The target is the proteinase inhibitor I36 SMPI from Streptomycetaceae.

Target sequence: MRRRIVCALALTTSLLSAMASPGAFAGEATAASCVPGQVCFWAAPGFTGTPAATFELATTNANECVSLPDGVDALSFANRMDRYVTMYQSRECATEGDFSTYPGQGVFVPKVPYVVRAFQIWEKP

Starting minibinder sequence: DRERKERLLEMMLEAMAEVIKNASPRERRQYGAMIARAEKLGEKAPEKAIKLMKDAAMMLSEEEKERLKEALRQSPEYEEFKDEFEFLQ

A model of the two together, with the target as the first chain:
């Protein structure tokens, strides 16, 4: 009797499934490895695993194309720099491929609209 | 069509150049480079040059965005293209 009642209450502890805000909460929790001052790229959607590439504001030149390492194709990213960033489909930042510009300070993109292979940060106004 | 896109691009380039005319030297270099890139890109792909200029406009300060909207409204073609600028709201 007692263990069966506890098991029934343990099933209600799966309230976990109902309260998760999967997109926002899961994204922030799994992207915690991307700290302020970084832009981070994952090879899978949803910030899965360890970032495939991470870049620091202090060592990244503004207005300069930065290619992701060879073989790295990003499907999610987080911009924790305080800079606008343009994300490029081309590894050479060519505008013949897709590109879009994102604001700084905690933009988290769990599913990119196109594969990202390079980026460029911009100076603050 | 291509001619329409080229006219929109020219309107955006002129308005952006007006906004940054009195900006800091650093801002003039950054946005001047973006304008030059969009001019060159516009020869082959005006739709992508327009996207580049929209991205540049989004990076402006709120005060500069207001000046950009005012400069765009002064264009005789503004009413034809006003839907293109809803992103500046």
């Amino acid at each position: 009797m007692r263990r069966r009642i506890v098991c029934a209450l343990a099933l209600t502890t799966s309230l976990l499934s109902a309260m998760a805000s999967p997109g926002a909460f899961a994204g922030e929790a799994t992207a915690a490895s991307c700290v302020p001052g970084q832009v981070c790229f994952w090879a899978a959607p949803g910030f899965t695993g360890t970032p495939a590439a991470t870049f620091e504001l202090a060592t990244t030149n503004a207005n300069e194309c930065v290619s992701l390492p060879d073989g790295v194709d990003a499907l999610s990213f987080a911009n924790r720099m305080d800079r606008y960033v343009t994300m490029y489909q081309s590894r050479e930042c060519a505008t013949e491929g897709d590109f879009s510009t994102y604001p700084g300070q905690g933009v988290f993109v769990p599913k990119v609209p196109y594969v990202v292979r390079a980026f460029q940060i911009w100076e603050k106004p | 069509d291509r001619e329409r896109k080229e006219r929109l691009l020219e309107m955006m380039l002129e308005a952006m150049a007006e906004v940054i005319k009195n900006a800091s030297p650093r801002e003039r270099r950054q946005y001047g480079a973006m304008i030059a890139r969009a001019e060159k890109l516009g020869e082959k792909a005006p739709e992508k040059a327009i996207k580049l200029m929209k991205d540049a406009a989004m990076m402006l300060s709120e005060e500069e965005k207001e000046r950009l909207k005012e400069a765009l409204r002064q264009s005789p073609e503004y009413e034809e293209f006003k839907d293109e600028f809803e992103f500046l709201q």

All structures and outcomes described here are computed predictions, not measurements, and real binding may differ.

After M59I, the binder is predicted to hold the target about as tightly as its parent, the starting design. Met59, on the binder's third helix, lies against the target's Tyr84 and Trp122. Isoleucine keeps both contacts and adds the target's Thr101, while binder Met58 settles against Tyr84 and Thr101. One hydrophobic side chain seems to stand in for another, but the extra contacts bring no clear gain, and the parent stays.

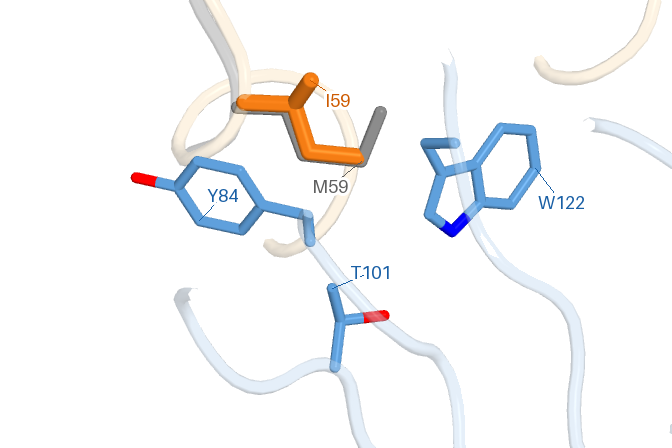
M59I beside target Tyr84, Thr101 and Trp122, with the old side chain gray, the new one orange and target residues blue. In every panel, a dashed line is a polar contact in that particular model; the text follows the consensus of the predictions, so the two can differ.

R26K, L52Y and D55N, applied together, yield a much looser binder in the prediction. In the parent, Arg26 on the second helix forms a salt bridge with target Glu123, while Leu52 and Asp55 on the third meet target Phe99 and Thr101, respectively. The variant cannot be placed reliably on the target, and the loss cannot be divided among its three changes.

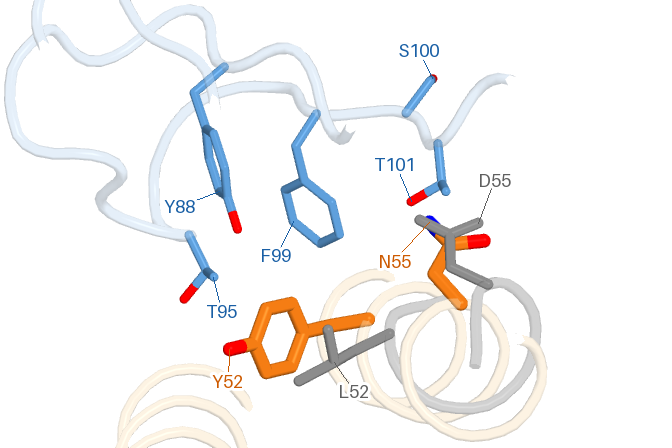
D55N and L52Y, with target Phe99, Ser100 and Thr101.

With R26Q, the binder is expected to bind much as before. Arginine's salt bridge to target Glu123 and its hydrogen bond to the backbone of target Lys124 disappear. The binder shifts, and glutamine rests against Glu123 and hydrogen-bonds to it. A neutral polar contact apparently serves as well as the charge pair, though the change is not carried forward.

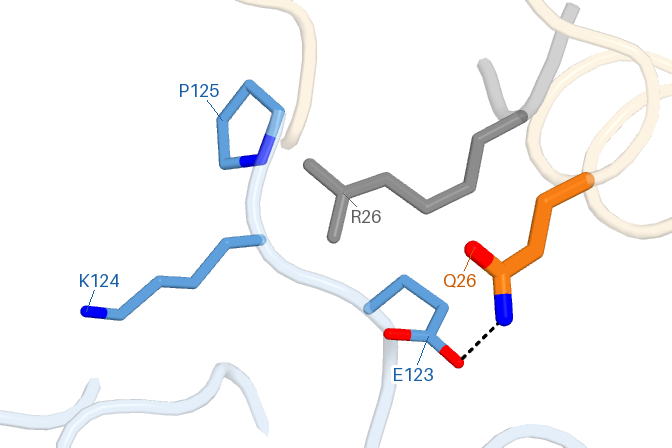
R26Q, with target Glu123, Lys124 and Pro125.

The model suggests that K48L leaves affinity lower than before. Lys48, on the binder's third helix, donates hydrogen bonds to the target backbone at Thr95, Glu96 and Gly97 and leans on target Phe99. Leucine has no side-chain donor to offer this loop, which may explain why the variant finds no dependable binding position.

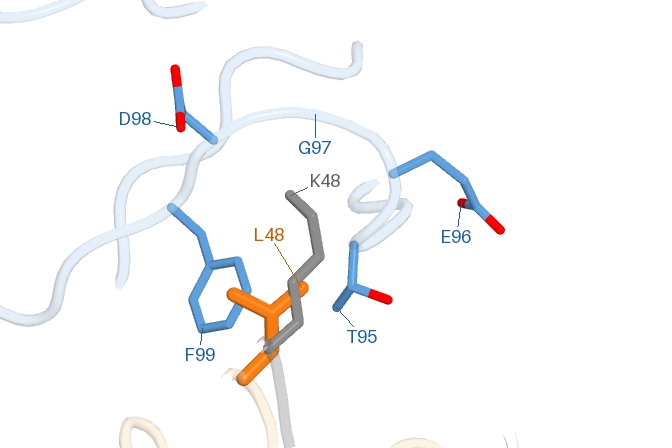
K48L beside the target segment from Thr95 to Phe99.

The combination of Q30L, R37W and K51V is predicted to leave the binder far less able to bind. All three original side chains make hydrogen bonds with the target: Gln30 to the Glu123 backbone, Arg37 to Tyr88 and the Cys93 backbone, and Lys51 to Ser100 and the Phe99 backbone. Exchanging them for hydrophobic groups plausibly removes polar anchors, but the resulting complex is too uncertain to show which matters most.

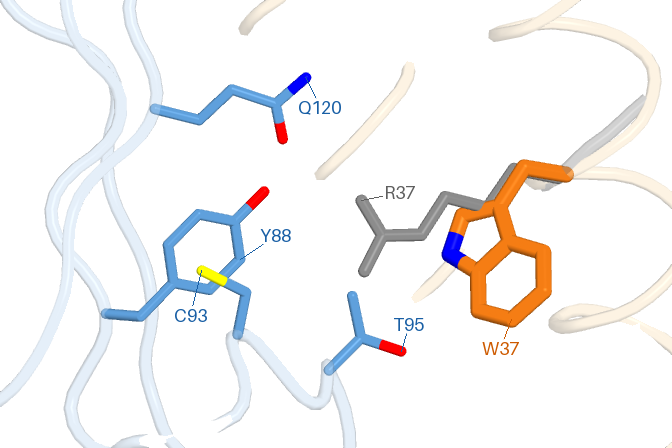
R37W laid onto the parent's pose, with target Tyr88, Cys93 and Thr95.

Evaluated alone, D55N gives a binder computed to bind much more weakly than the parent. Binder Asp55 sits against target Thr101 and hydrogen-bonds to it. Asparagine is nearly the same size, yet no convincing complex emerges, suggesting that the charge or paired acceptor oxygens of the carboxylate matter. This change could by itself account for the loss in the earlier variant that contains it.

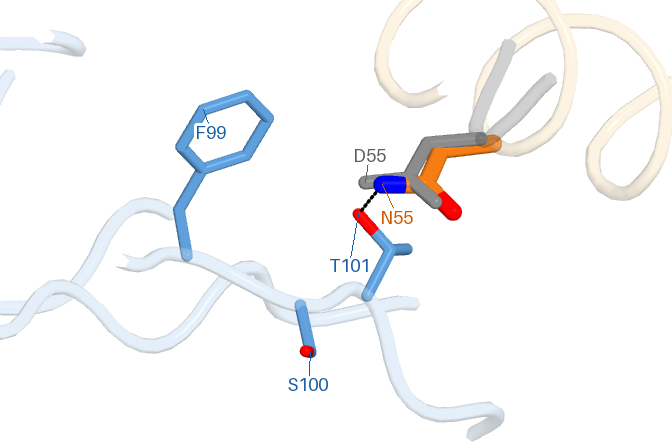
D55N, with target Phe99, Ser100 and Thr101.

After E27L, the binder is predicted to hold the target far more tightly than the parent does. Glu27, on the binder's second helix, only grazes target Pro125. Leucine rests against that proline, and Ser61 in a binder loop comes into contact with it too. The nonpolar ring probably suits a hydrocarbon neighbour better than a carboxylate, which prefers water. This variant becomes the parent.

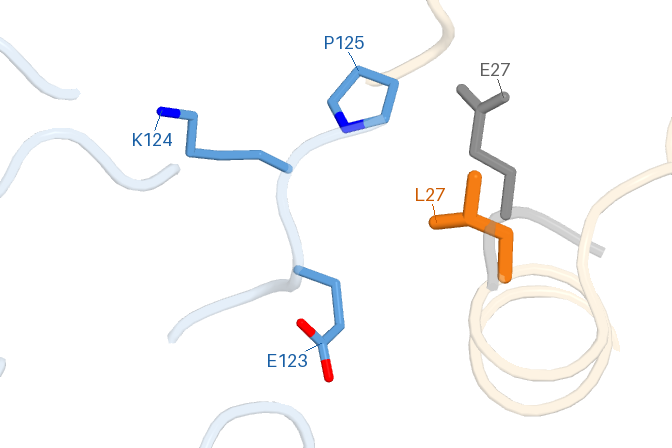
E27L, with target Glu123, Lys124 and Pro125.

Q30M, applied to this new parent, yields a much looser binder in the model. Gln30, on the binder's second helix, fits among target Asn63, Trp122 and Glu123, hydrogen-bonding to Asn63 and the Glu123 backbone. Methionine retains only the contact with Trp122. In this setting it seems to give up the amide's bonds without supplying any packing in return.

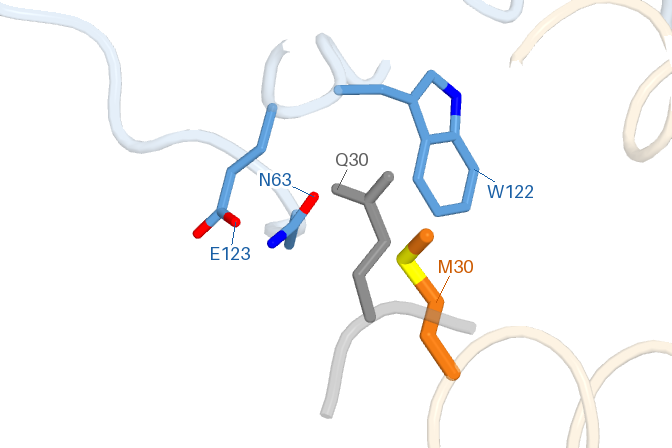
Q30M, with target Asn63, Trp122 and Glu123.

With M34N, M59H and S61Y, the binder is expected to bind far less avidly. In the parent, Met34 and Met59 both touch target Trp122, Met59 also meets target Tyr84, and Ser61 lies against target Pro125. More polar side chains may suit the aromatic patch poorly, and tyrosine may crowd the proline. Without a trustworthy structure for the variant, both explanations remain conjecture.

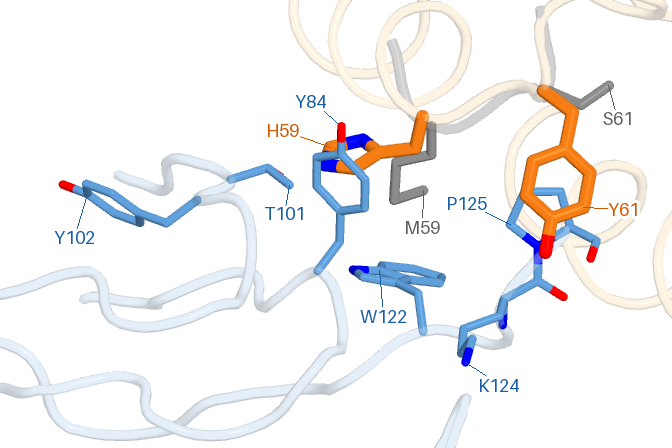
M59H and S61Y laid onto the parent's pose, with target Tyr84, Trp122 and Pro125.

The model suggests that Q30R leaves affinity far lower than before. Arginine preserves the contact with target Trp122 and the bond to the target's Glu123 backbone, and binder Lys51 gains a bond to the backbone of target Phe99. However, position 30 no longer engages target Asn63 or fits against Glu123. The longer, charged side chain appears to match this site less closely than glutamine.

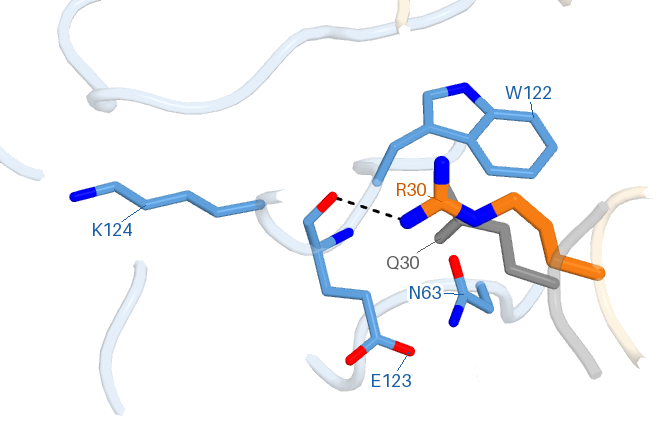
Q30R, with target Asn63, Trp122, Glu123 and Lys124.

The variant carrying L52F, D55E and E64L is predicted to be much less able to bind. Locally it gains contacts, as Phe52 reaches target Trp122 and Glu55 adds target Ser100 and the Thr101 backbone. Yet Leu64, on the binder's fourth helix, loses a glancing contact with target Pro125, and binder Ser61 leaves that proline too. Binder Gln30 loses its bond to target Asn63, while binder Lys51 trades packing against target Phe99 for hydrogen bonds. Larger central side chains may unsettle the surrounding fit, although no single change can be blamed.

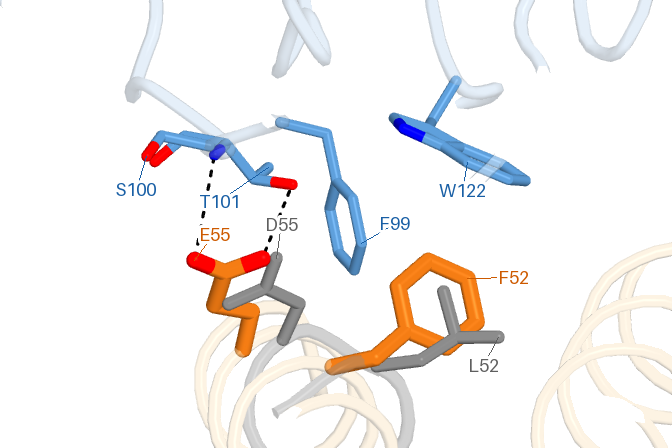
D55E and L52F, with target Phe99, Ser100, Thr101 and Trp122.

When R37L is evaluated, the computed binding is much weaker than the parent's. From the binder's second helix, Arg37 hydrogen-bonds to target Tyr88 and the Cys93 backbone and lies along target Thr95. Leucine makes neither bond and scarcely reaches Thr95. A new bond from binder Lys51 to target Ser100 does not compensate, so arginine's length and polar tip both seem useful.

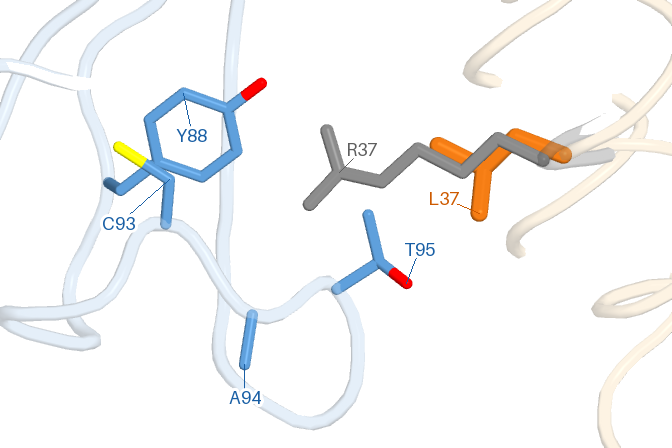
R37L, with target Tyr88, Cys93, Ala94 and Thr95.

After A23L, Q30M and A45Y, the binder is predicted to hold the target more tightly than the parent does. Tyr45, in a binder loop, reaches target Glu96, where alanine makes no lasting contact. Binder Met30 forms no hydrogen bonds but nestles among target Asn63, Trp122 and Glu123, and binder loop position 23 has no steady partner before or after. Elsewhere, binder Leu41 gains contact with Glu96 and binder Lys48 forms a salt bridge with target Asp98. Lys48 gives up its bonds to the target backbone at Thr95 and Glu96, and binder Arg37 its bond to target Tyr88.

Since Q30M alone is strongly unfavorable, its companions appear to offset its cost or alter its setting. The new tyrosine contact is a plausible contributor, but no variant isolates it. All three changes join E27L in the new parent.

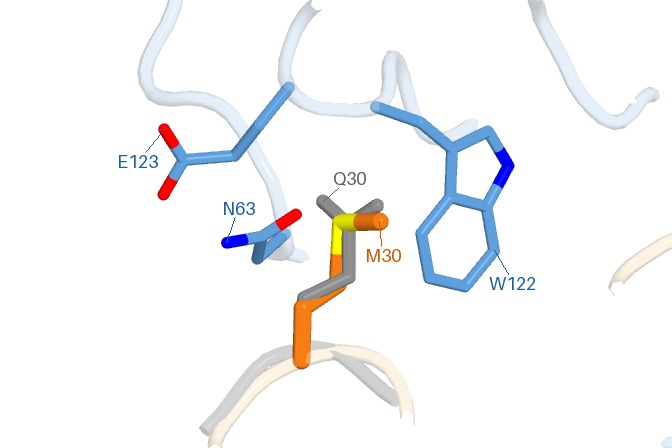
Q30M in the combined variant, with target Asn63, Trp122 and Glu123.

K48Q, applied to this binder, yields a predicted affinity about equal to the parent's. Binder Lys48 now touches target Glu96, bonds to the target's Gly97 backbone and pairs with its Asp98. Glutamine loses the salt bridge but bonds to the target backbone at both Thr95 and Gly97, and binder Lys51 gains a bond to the backbone of target Phe99. Hydrogen bonding to this loop seems to suffice without a positive charge. The parent keeps its lysine.

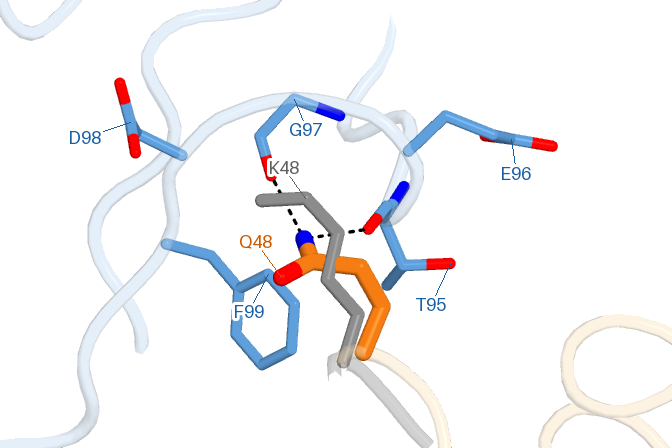
K48Q, with target Thr95, Gly97 and Asp98.

With K48Y, the modelled binder may well bind far less avidly. Tyrosine bonds to the backbone of target Thr95 and lies against that residue and target Phe99, but the links to the target's Gly97 and Asp98 go and the binder shifts. Binder Arg26 loses its salt bridge with target Glu123 and approaches the like charge of target Lys124, while binder Met30 leaves target Asn63. Accommodating the ring apparently costs more than new contacts with target Trp122 and Pro125 return.

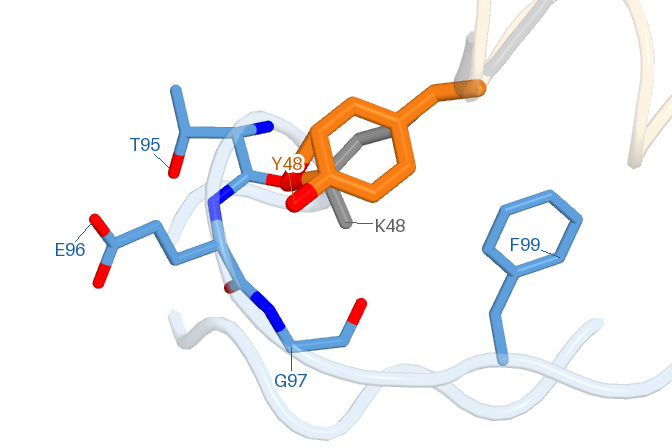
K48Y with the parent laid onto the variant's pose, beside target Thr95, Gly97 and Phe99.

The model suggests that K48V leaves affinity far lower than before, and it finds no reliable arrangement for the complex. Valine is short and nonpolar, so it can reproduce neither lysine's bond to the target's Gly97 backbone nor its pairing with target Asp98. Taken with leucine, glutamine and tyrosine, it points to a need for a slender, flexible hydrogen-bond donor here.

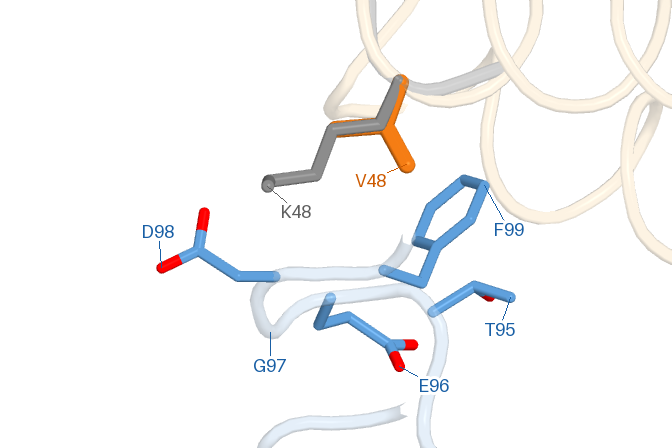
K48V laid onto the parent's pose, beside target residues Thr95 to Phe99.

Together, R37Y, D55S and M59D are expected to leave the binder much less able to bind. The parent's Arg37 bonds to the backbone of target Cys93, its Asp55 grips both backbone and side chain of target Thr101, and its Met59 covers target Tyr84, Thr101 and Trp122. The variant's placement is unresolved. Lost polar anchors and a charge facing the aromatic patch are likely causes, but they cannot be separated.

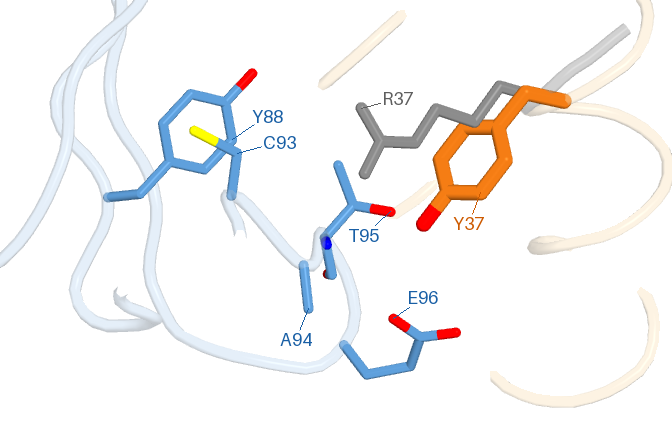
R37Y laid onto the parent's pose, with target Tyr88, Cys93 and Thr95.

On evaluation, M59L gives much weaker predicted binding than the parent. Leucine still meets target Tyr84 and Trp122 but loses target Thr101, and binder Met58 loses both its packing and its backbone hydrogen bond to Tyr84. Isoleucine, tolerated in the starting design, reaches Thr101 and keeps Met58 engaged. Shape therefore seems to matter beyond hydrophobicity, although the two changes are made in different parents.

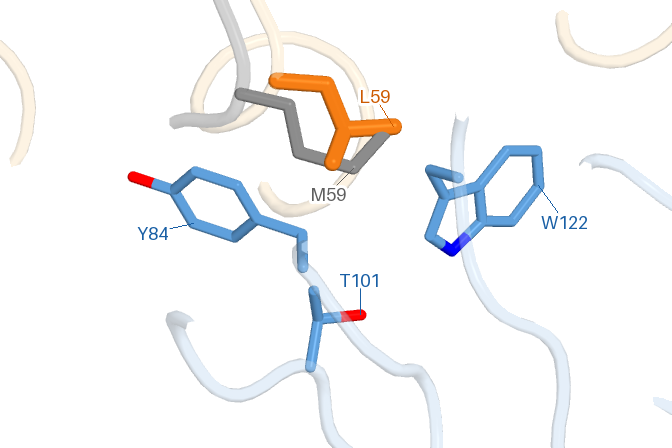
M59L, with target Tyr84, Thr101 and Trp122.

After R37K, K51M and L52M, the binder is predicted to hold the target far more loosely than the parent does. In the parent, Arg37 meets target Cys93 and Thr95, and Lys51 and Leu52 both rest on target Phe99. Lysine keeps arginine's charge without its broad hydrogen-bonding group, and the methionines may fit the ring differently. No credible complex is obtained, so contacts cannot settle the cause.

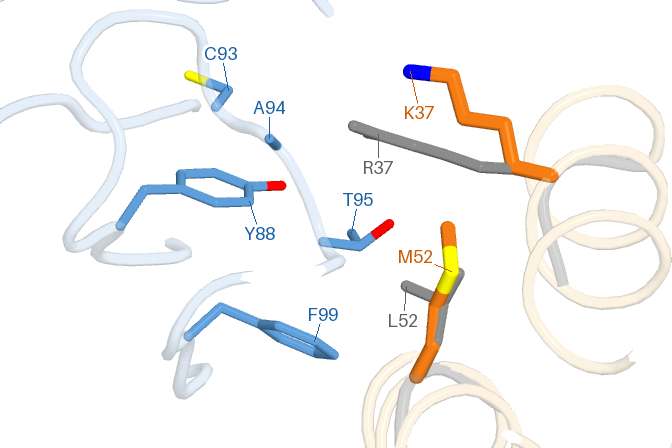
R37K and L52M laid onto the parent's pose, with target Cys93, Thr95 and Phe99.

The best design overall carries A23L, E27L, Q30M and A45Y. Its interface is modelled with confidence, and it is predicted to bind far better than the starting design.

Final sequence: DRERKERLLEMMLEAMAEVIKNLSPRLRRMYGAMIARAEKLGEKYPEKAIKLMKDAAMMLSEEEKERLKEALRQSPEYEEFKDEFEFLQ

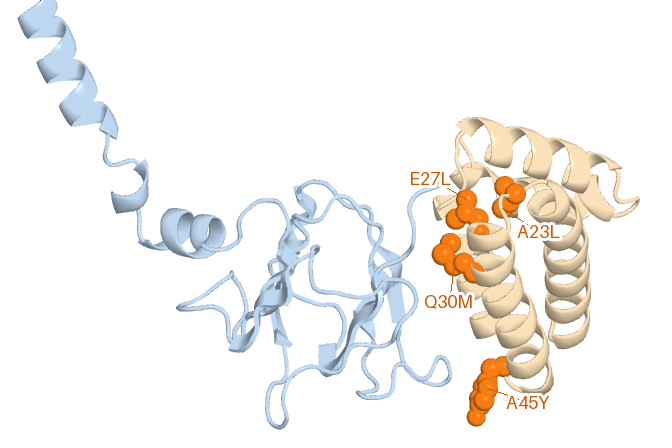
The whole final complex, with the target pale blue, the binder pale orange and side chains that differ from the start as orange spheres.

The predictions favor a binder whose second and third helices combine fitted nonpolar packing with a few polar anchors. The clearest gain comes from leucine at binder position 27, against target Pro125. Binder Met34, Met58 and Met59 cover the target's Tyr84 and Trp122 patch, with position 59 apparently needing a hydrophobic shape that keeps Met58 in place. Binder Lys51 and Leu52 cover target Phe99, though neither is tested alone. Methionine at position 30 is favored only in company with the binder's Leu23 and Tyr45; otherwise glutamine is preferred.

Among the binder's polar positions, the predictions favor aspartate at 55 facing target Thr101, arginine at 37 reaching the backbone of target Cys93, and lysine or glutamine at 48 for the target loop around Gly97. Position 26 accepts arginine or glutamine opposite target Glu123. They argue against neutralizing position 55, placing nonpolar or aromatic side chains at 37 or 48, putting arginine at 30, and assuming that a chemically similar residue will preserve the fit.